Design review of a minibinder against FdhD

An arginine on a target loop marked this site, with leucines and acidic side chains nearby. The target was the sulfur carrier protein FdhD from Anaeromyxobacter sp., and the binder was a 64-residue miniprotein. All structures and binding effects described here were inferred by computation, not observed.

Target sequence: METSLRRAAAPAGAVAERTVLRNGGTVRDAVAVEEPLEIRVDGDRLATTMRTPGADGDLALGFLFAEGIISGVEDVGTVIHCGRPGEEGYGNVMDVRSAAGMRIDPERILEGRRFVPVSAACGVCGRLSIDHLMERIRTLPAGEPVAPALVAAGMEILARSQPVFERTGGLHAAVLVGRDGAPIASAEDVGRHNAVDKVVGAALRAGRVGPRAAAGPAPALLAVSGRAGFEIVQKAAAAGVPVIASVSAPSSLAVDLARAAGVTLCGFVRGERMNVYANGERLGLTGP

Starting binder: LNLDVDLSELTPLQREIAEGEFDNYREVTAKYPEGHKFYKMAEKGTKSLERIIAKVKEYLRERQ

Folding the sequences together gives this model.
């Protein structure tokens, strides 16, 4: 798997250099890579997303899991890049294959398909009603409390987990943090939702998320550097992550979904100072 | 709607998704000329959707 990817034309890394004009001269400057990734299941095209190369397998697994197309890593046999050098899309096609003796349910594949609009971020909301989205979202129980100090610690981890952003200024980041306060996974991407899929996919591989997860403390926090939109809430709920913390504001639909799903949603987080938009009782607070 | 694809065996949810996606692809092919990359993307998407629907139909028949 790894060897075939290296023999194929190397996928673009997370950072590219460009010659730019600066104060009347030219310099080399670092920019984040943005390229399409096509996700297939058993050879069937499912979705295309604009992402930063790196951890493409984790991105695909996290996406399929959040959409309910896979129930866990036990459904999956291989996760491979495909295509031939010099062909269109080389290095930018990821195929997720069913495990031996298994078949990923074609009904789930159909129900999880998204039209990838040519000019919009997501086609799901444009064609499926909000009611269908609310019916599909996983609901989480009240569960054990999560301390605001864990949220603050997780945001510090997020701040330190942005090496490509530090070089380019052009990426979003996500960190998944366990109940013990330790990071499970971190990732960067041009897309907010892609960074989340990468950390969920990594957690799936590590046995920390999914129906058979038992490899360590359960996830407690998803920390994100960008806006917490409805997709972030959907992905956290699907992964059983009870708290989302964002550097900035959530959207109205994200708040509504978080309240319905039993997810604690925090925004404008600075240390232990934060706005809590949903389910604040999990943090020991009263209110929404 | 794509009358060449029989959706009657699908559940109401599956039919809604399929019809919506076909409508989206038709909108794209109406907006862009045949050589454009978005037109080609919509054509590939349409064929991929037809293939998945066929797999779903076979799967549903197997369970009966």
């Amino acid at each position: 798997m790894e060897t075939s990817l290296r023999r194929a034309a190397a996928p673009a890394g997370a950072v590219a250099e460009r010659t730019v004009l600066r104060n009347g001269g030219t310099v080399r400057d670092a920019v984040a890579v943005e390229e399409p990734l096509e996700i297939r299941v058993d050879g069937d095209r499912l979705a295309t997303t604009m992402r930063t190369p790196g951890a493409d397998g984790d991105l695909a697994l996290g996406f399929l899991f959040a959409e309910g197309i896979i129930s866990g890593v036990e459904d999956v046999g291989t996760v491979i890049h495909c295509g031939r050098p010099g062909e269109e899309g080389y290095g930018n096609v990821m195929d997720v294959r069913s495990a031996a003796g298994m078949r990923i349910d074609p009904e789930r594949i159909l129900e999880g398909r998204r039209f990838v609009p040519v000019s919009a971020a997501c086609g799901v909301c444009g064609r499926l009603s909000i009611d269908h989205l609310m019916e599909r979202i996983r609901t989480l129980p009240a569960g054990e409390p999560v301390a605001p100090a864990l949220v603050a610690a997780g945001m510090e981890i997020l701040a330190r987990s942005q090496p490509v952003f530090e070089r380019t200024g052009g990426l979003h980041a996500a960190v998944l943090v366990g109940r013990d306060g330790a990071p499970i996974a971190s990732a960067e991407d041009v897309g907010r939702h892609n960074a989340v899929d990468k950390v969920v996919g990594a957690a799936l591989r590590a046995g920390r998320v999914g129906p058979r997860a038992a490899a360590g403390p359960a996830p407690a926090l998803l920390a994100v550097s960008g806006r917490a939109g409805f997709e972030i809430v959907q992905k956290a709920a699907a992964a059983g992550v009870p708290v989302i913390a964002s550097v900035s504001a959530p959207s109205s639909l994200a708040v509504d979904l978080a309240r319905a799903a039993g997810v604690t949603l925090c925004g404008f987080v600075r240390g232990e100072r934060m706005n809590v938009y949903a389910n604040g009782e999990r943090l020991g607070l009263t209110g929404p | 709607l794509n009358l060449d694809v029989d959706l009657s065996e699908l559940t109401p949810l599956q039919r809604e998704i399929a019809e919506g996606e076909f409508d989206n692809y038709r909108e794209v092919t109406a907006k862009y000329p045949e050589g454009h990359k978005f037109y080609k993307m919509a054509e590939k998407g349409t064929k991929s959707l037809e293939r998945i629907i066929a797999k779903v139909k076979e799967y549903l028949r197997e369970r009966q």

In the starting model, the binder's first helix ran past target Glu107, Glu111, Leu128 and Arg113. Its second helix packed against target Pro106, Ile109 and Leu110 and formed salt bridges with Asp44, Arg103 and Glu107. Each variant carried paired replacements in the binder and was compared with the template, the best design up to that point.

The variant with aspartate 23 to serine and valine 28 to phenylalanine was predicted to be the weaker binder. Asp23 had made no lasting contact, and Val28 had only grazed target Val118. The variant could not be placed reliably, and those sparse contacts did not explain why.

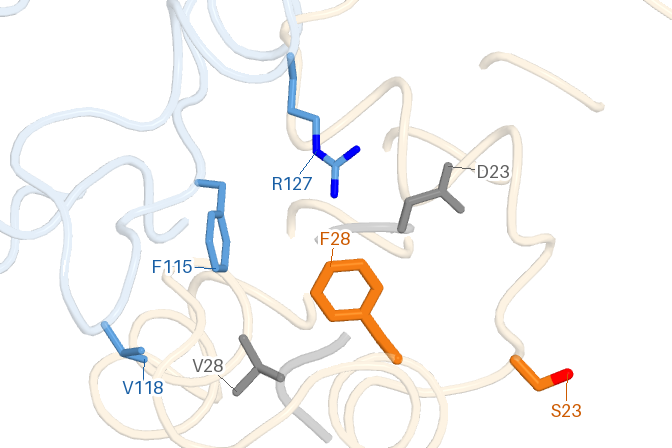
Aspartate 23 to serine and valine 28 to phenylalanine, overlaid on the template's pose near target Phe115 and Val118, with old side chains gray, new ones orange and target residues blue. Only one of the repeated predictions is pictured each time, with dashes for its possible hydrogen bonds; the text goes by what most predictions agree on, which may be fewer bonds.

Lysine 44 to aspartate with isoleucine 52 to phenylalanine, set against the template, was computed to bind more weakly, with an uncertain pose. Lys44 had been marginal, but Ile52 had rested on target Ile109 and Leu110, where a rigid aromatic ring may have been too bulky.

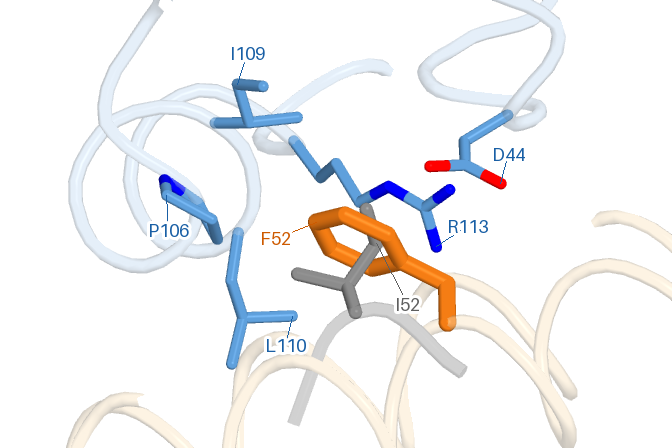
Isoleucine 52 to phenylalanine near target Ile109 and Leu110.

The predicted consequence of aspartate 23 to asparagine and glycine 45 to tryptophan was strengthened binding. Position 23 still made no steady contact. Where glycine had offered almost nothing, the tryptophan packed against target Arg45 and Val118, plausibly because its broad ring suited their aliphatic surfaces, although its effect was not isolated. This variant became the template.

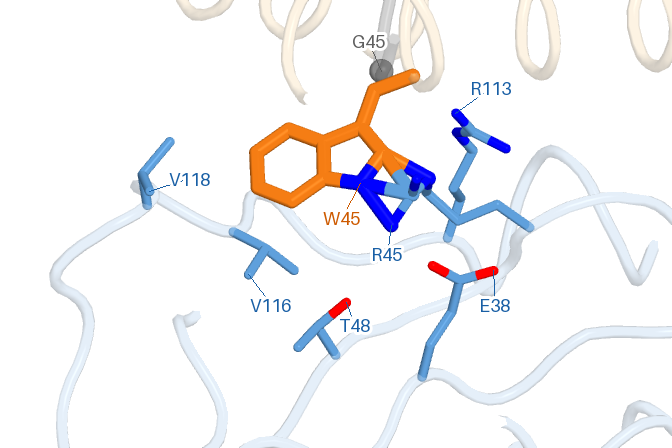
Glycine 45 to tryptophan among target Arg45, Arg113 and Val118.

Leucine 49 to glutamate and glutamate 62 to tyrosine gave a variant expected to bind far more weakly, with no dependable pose. Leu49 had packed against target Arg113, and Glu62 had paired with target Arg103. A glutamate might seem a natural partner for Arg113, but this position may have needed nonpolar contact with the arginine's stem.

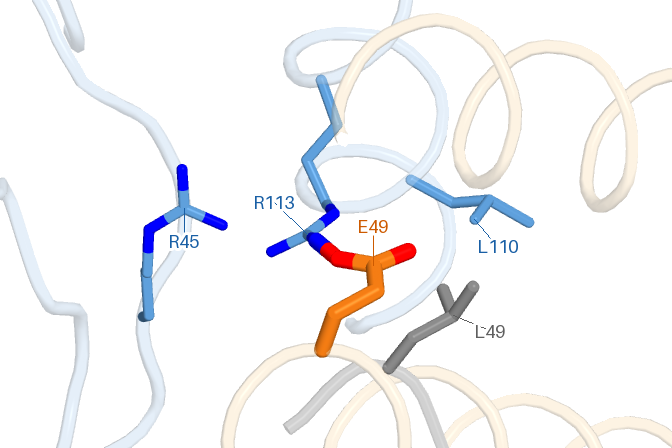
Leucine 49 to glutamate near target Leu110 and Arg113.

Relative to the template, leucine 10 to isoleucine with valine 56 to lysine was far weaker in the prediction, and its placement was unresolved. Leu10 had only brushed target Leu110, whereas Val56 had nestled against Pro106, Glu107 and Leu110. Forcing a long, charged side chain into that mostly nonpolar spot seemed the likelier problem.

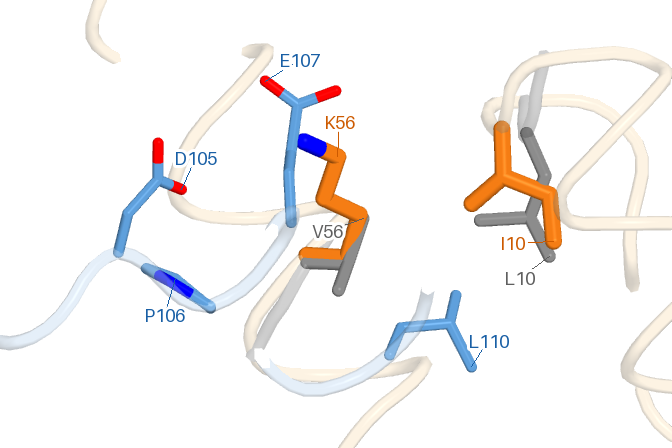
Valine 56 to lysine and leucine 10 to isoleucine, overlaid on the template's pose near target Pro106, Glu107 and Leu110.

Glutamate 21 to tyrosine and serine 48 to aspartate led to greatly weakened predicted binding. Glu21 had formed a salt bridge with target Arg113, and Ser48 had hydrogen-bonded to the backbone of target Arg45. Tyrosine could not supply the charge, nor aspartate the hydroxyl, but without a trustworthy pose neither could be singled out.

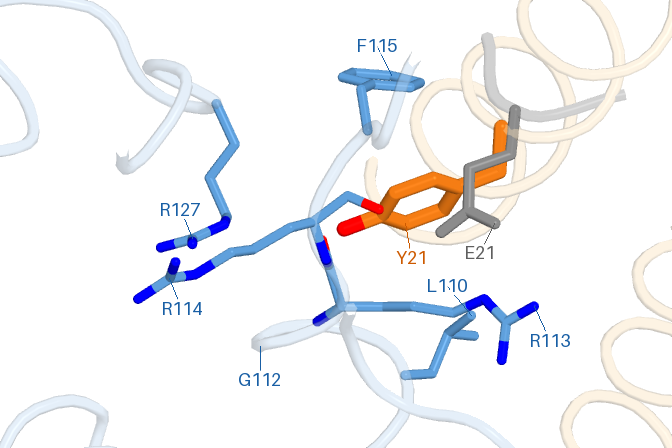
Glutamate 21 to tyrosine, overlaid on the template's pose near target Arg113 and Phe115.

The variant carrying leucine 13 to phenylalanine and tyrosine 25 to tryptophan was modelled as a much weaker binder. Leu13 had leaned on target Glu111, and Tyr25 had scarcely reached target Arg113. No convincing pose emerged, and these modest contacts left so large a loss unexplained.

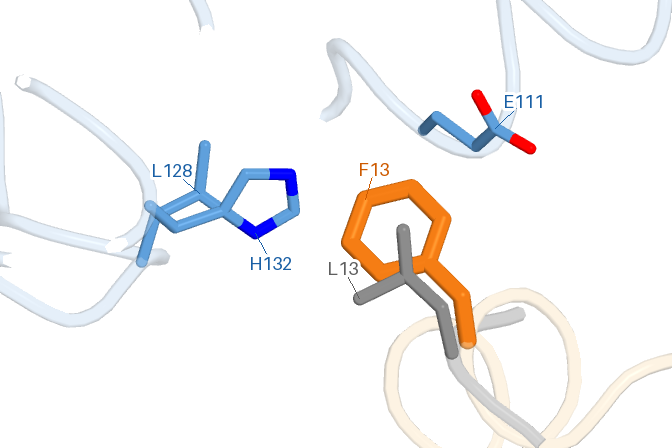
Leucine 13 to phenylalanine, overlaid on the template's pose near target Glu111, Leu128 and His132.

Compared with the template, glutamine 14 to alanine with leucine 60 to arginine was predicted to bind more strongly. Gln14 gave up hydrogen bonds to target Glu107 and Glu111, but the small alanine packed against Glu107 and Leu110, and binder Thr11 now hydrogen-bonded to Glu107. Arg60 formed a salt bridge with that same glutamate, which leucine had hardly reached. Closer approach and complementary charge may both have helped, and both replacements entered the template.

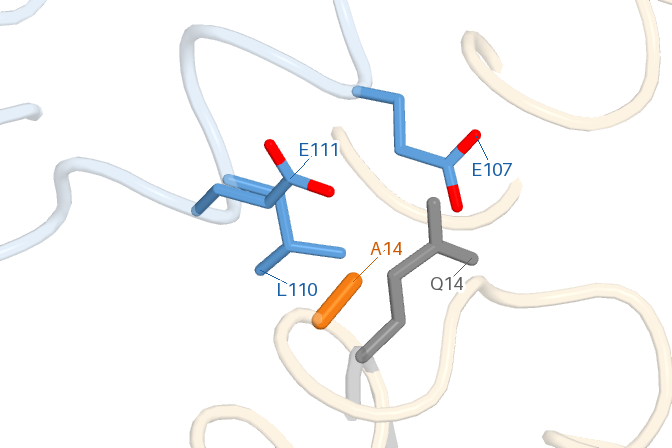
Glutamine 14 to alanine beside target Glu107, Leu110 and Glu111.

With leucine 13 to arginine and tryptophan 45 to asparagine, computed binding was roughly preserved. Arg13 kept the contact with target Glu111 but lost His132 and approached the like-charged Arg136. Asn45 gave up the tryptophan's packing on target Arg45 and Phe115. The contacts did not explain the even result, which suggested that the tryptophan was not indispensable. The template was retained.

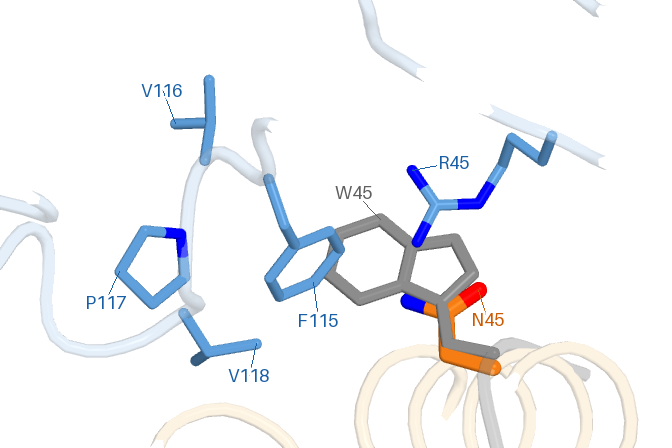
Tryptophan 45 to asparagine near target Arg45 and Phe115.

The tryptophan 45 to proline and serine 48 to tyrosine variant was expected to be by far the weaker binder. Pro45 made no lasting contact, while Tyr48 lay against target Asp44 and Arg113 without the serine's hydrogen bond to Arg113. Binder Ile52 also lost target Ile109. Proline may have distorted the second helix, or tyrosine may have crowded it.

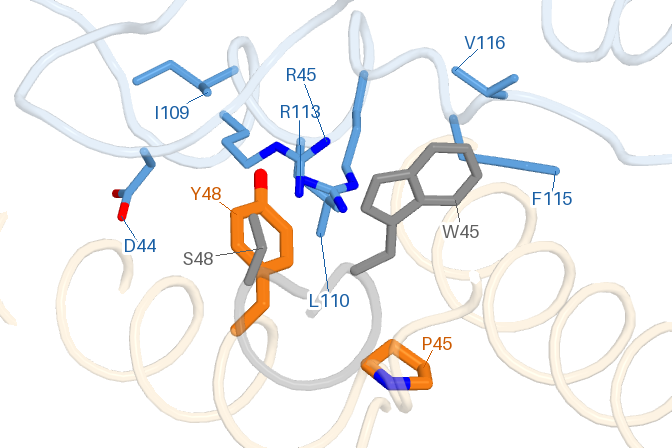
Tryptophan 45 to proline and serine 48 to tyrosine near target Asp44, Arg45 and Arg113.

Against the template, leucine 13 to lysine with glutamate 21 to leucine came out weaker in predicted binding. Lys13 kept the leucine's packing and added a salt bridge to target Glu135. Leu21 still touched target Arg113 and Phe115 but could not pair with the arginine's charge, a loss that may have outweighed the new bridge.

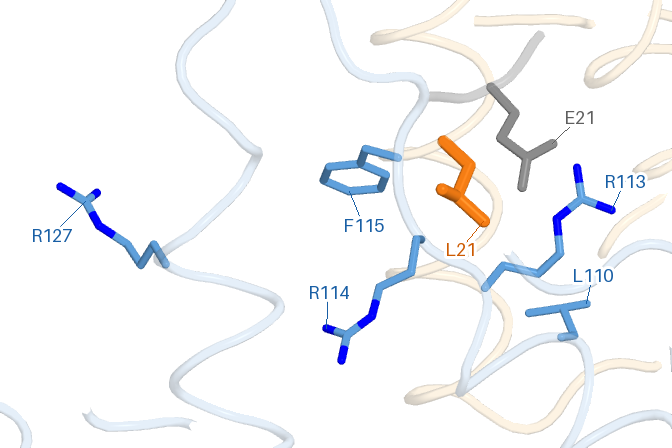
Glutamate 21 to leucine beside target Arg113 and Phe115.

The modelled effect of threonine 11 to tyrosine and alanine 14 to tryptophan was severely weakened binding, with no reliable pose. Thr11 had hydrogen-bonded to target Glu107 and Glu111, and Ala14 had sat against Glu107 and Leu110. There was probably too little room here for large rings.

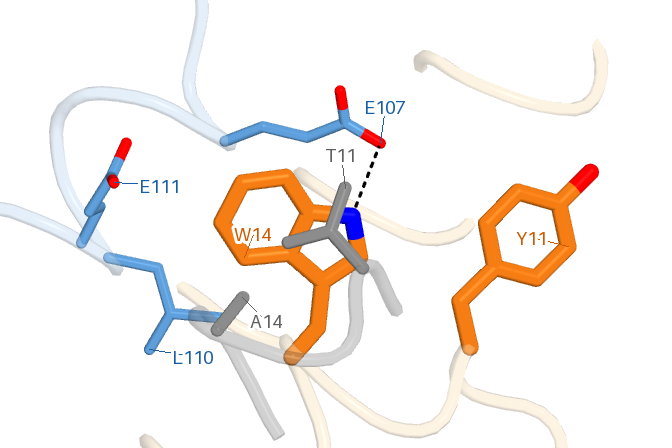
Threonine 11 to tyrosine and alanine 14 to tryptophan near target Glu107, Leu110 and Glu111.

Leucine 13 to methionine and leucine 49 to proline produced a far weaker predicted binder that could not be positioned with certainty. Methionine was a mild change beside target Glu111 and His132. Proline was the likelier cause, since it removed the leucine lying on target Arg113 and could have kinked the second helix.

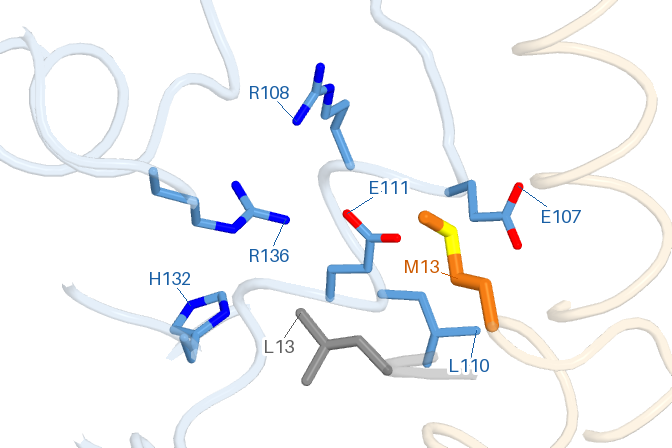
Leucine 13 to methionine, overlaid on the template's pose near target Glu111 and His132.

Asparagine 24 to glutamate with glutamate 58 to aspartate was computed to be about equivalent to the template, which stayed in place. Position 24 lost its hydrogen bond to target Ser119, and position 58 made no steady contact in either form. Binder Val28 and Met41 also lost target Val118, suggesting that this edge of the interface contributed little.

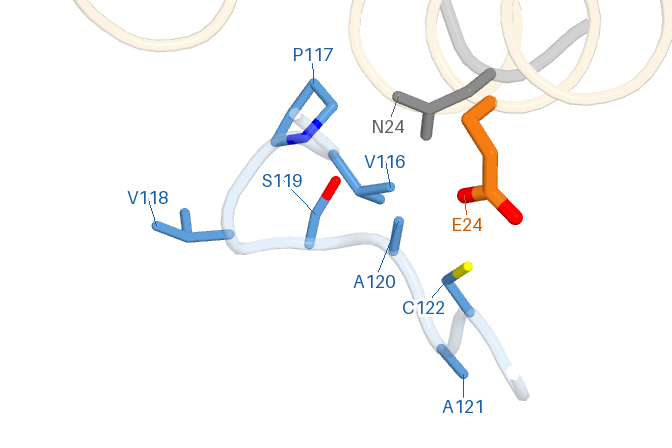
Asparagine 24 to glutamate near target Val118 and Ser119.

Glycine 20 to serine and glutamate 62 to arginine weakened predicted binding. Ser20 merely skimmed target Val124. Arg62 packed against target Met102 in place of the salt bridge to Arg103, and binder Ile52 lost target Ile109. Together with the earlier tyrosine, this hinted that position 62 preferred an acid.

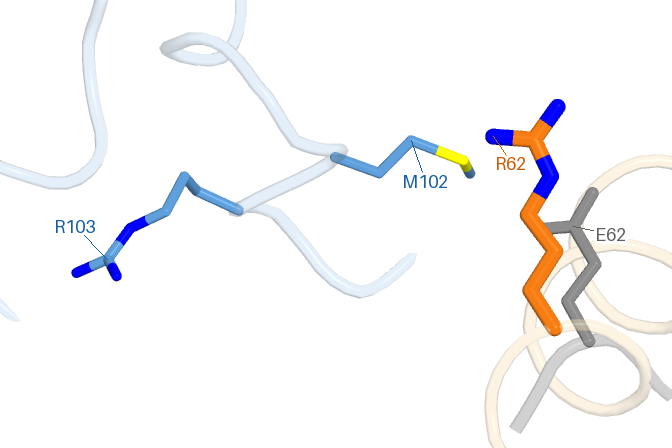
Glutamate 62 to arginine beside target Met102 and Arg103.

The variant with serine 48 to aspartate and lysine 55 to glutamate was predicted to be neither clearly stronger nor weaker, and was not carried forward. Asp48 lost the serine's contacts with target Arg45 and Arg113. Glu55 traded a salt bridge with target Asp44 for one with Arg103, while remaining near the like-charged Asp44. New hydrogen bonds from binder Asn24 and Tyr25 may have compensated. Asp48 was thus tolerable here, casting more suspicion on Tyr21 in their earlier pairing.

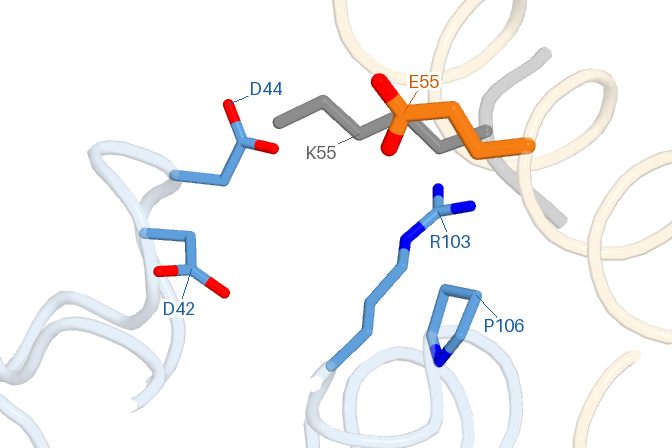
Lysine 55 to glutamate near target Asp44 and Arg103.

Measured against the template's prediction, leucine 13 to tyrosine with isoleucine 17 to valine was expected to bind more strongly. Tyr13 kept target Glu111 and His132 and also reached Leu128, while the shorter Val17 largely withdrew from Glu111. The valine may have made room for the ring, which would fit the poorer result when Phe13 accompanied Ile17, though that variant also carried Trp25. Both replacements were kept.

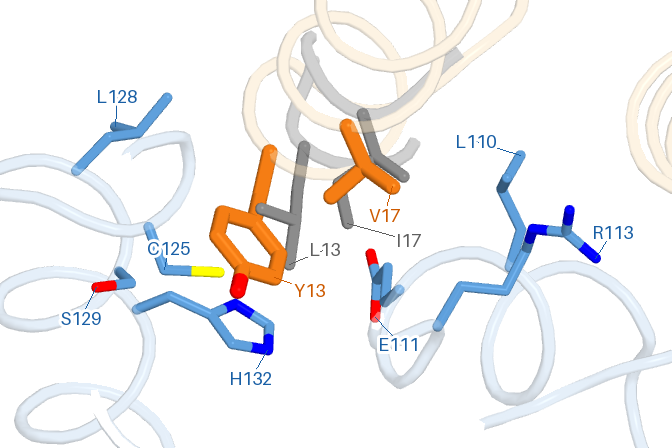
Leucine 13 to tyrosine and isoleucine 17 to valine near target Glu111, Leu128 and His132.

That variant was the best overall, with a confidently modelled interface and far stronger predicted binding than the start, from which it differed by Tyr13, Ala14, Val17, Asn23, Trp45 and Arg60.

Final binder: LNLDVDLSELTPYAREVAEGEFNNYREVTAKYPEGHKFYKMAEKWTKSLERIIAKVKEYRRERQ

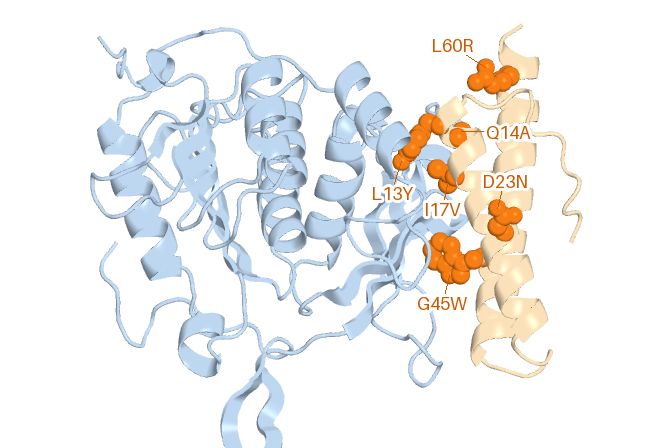
The final complex, with the target pale blue, the binder pale orange and side chains changed from the start as orange spheres.

Because replacements came in pairs, preferences at single positions remained inferences. The predictions favored a compact nonpolar center, with binder Ile52 and Val56 over target Leu110 and Pro106, and Leu49 against target Arg113. Around it they favored complementary charges: binder Glu21 for target Arg113, Glu62 for Arg103 and Arg60 for Glu107. They also favored a small residue at binder position 14 beside the hydrogen-bonding Thr11, and Tyr13 with Val17 toward target Leu128 and His132. Binder Trp45 covered target Arg45 and Phe115 but appeared replaceable, as did Asn24, Ser48 and Lys55. The predictions argued against large rings at binder positions 11, 14, 48 and 52, charges at 49 and 56, loss of the acids at 21 and 62, and proline within the second helix.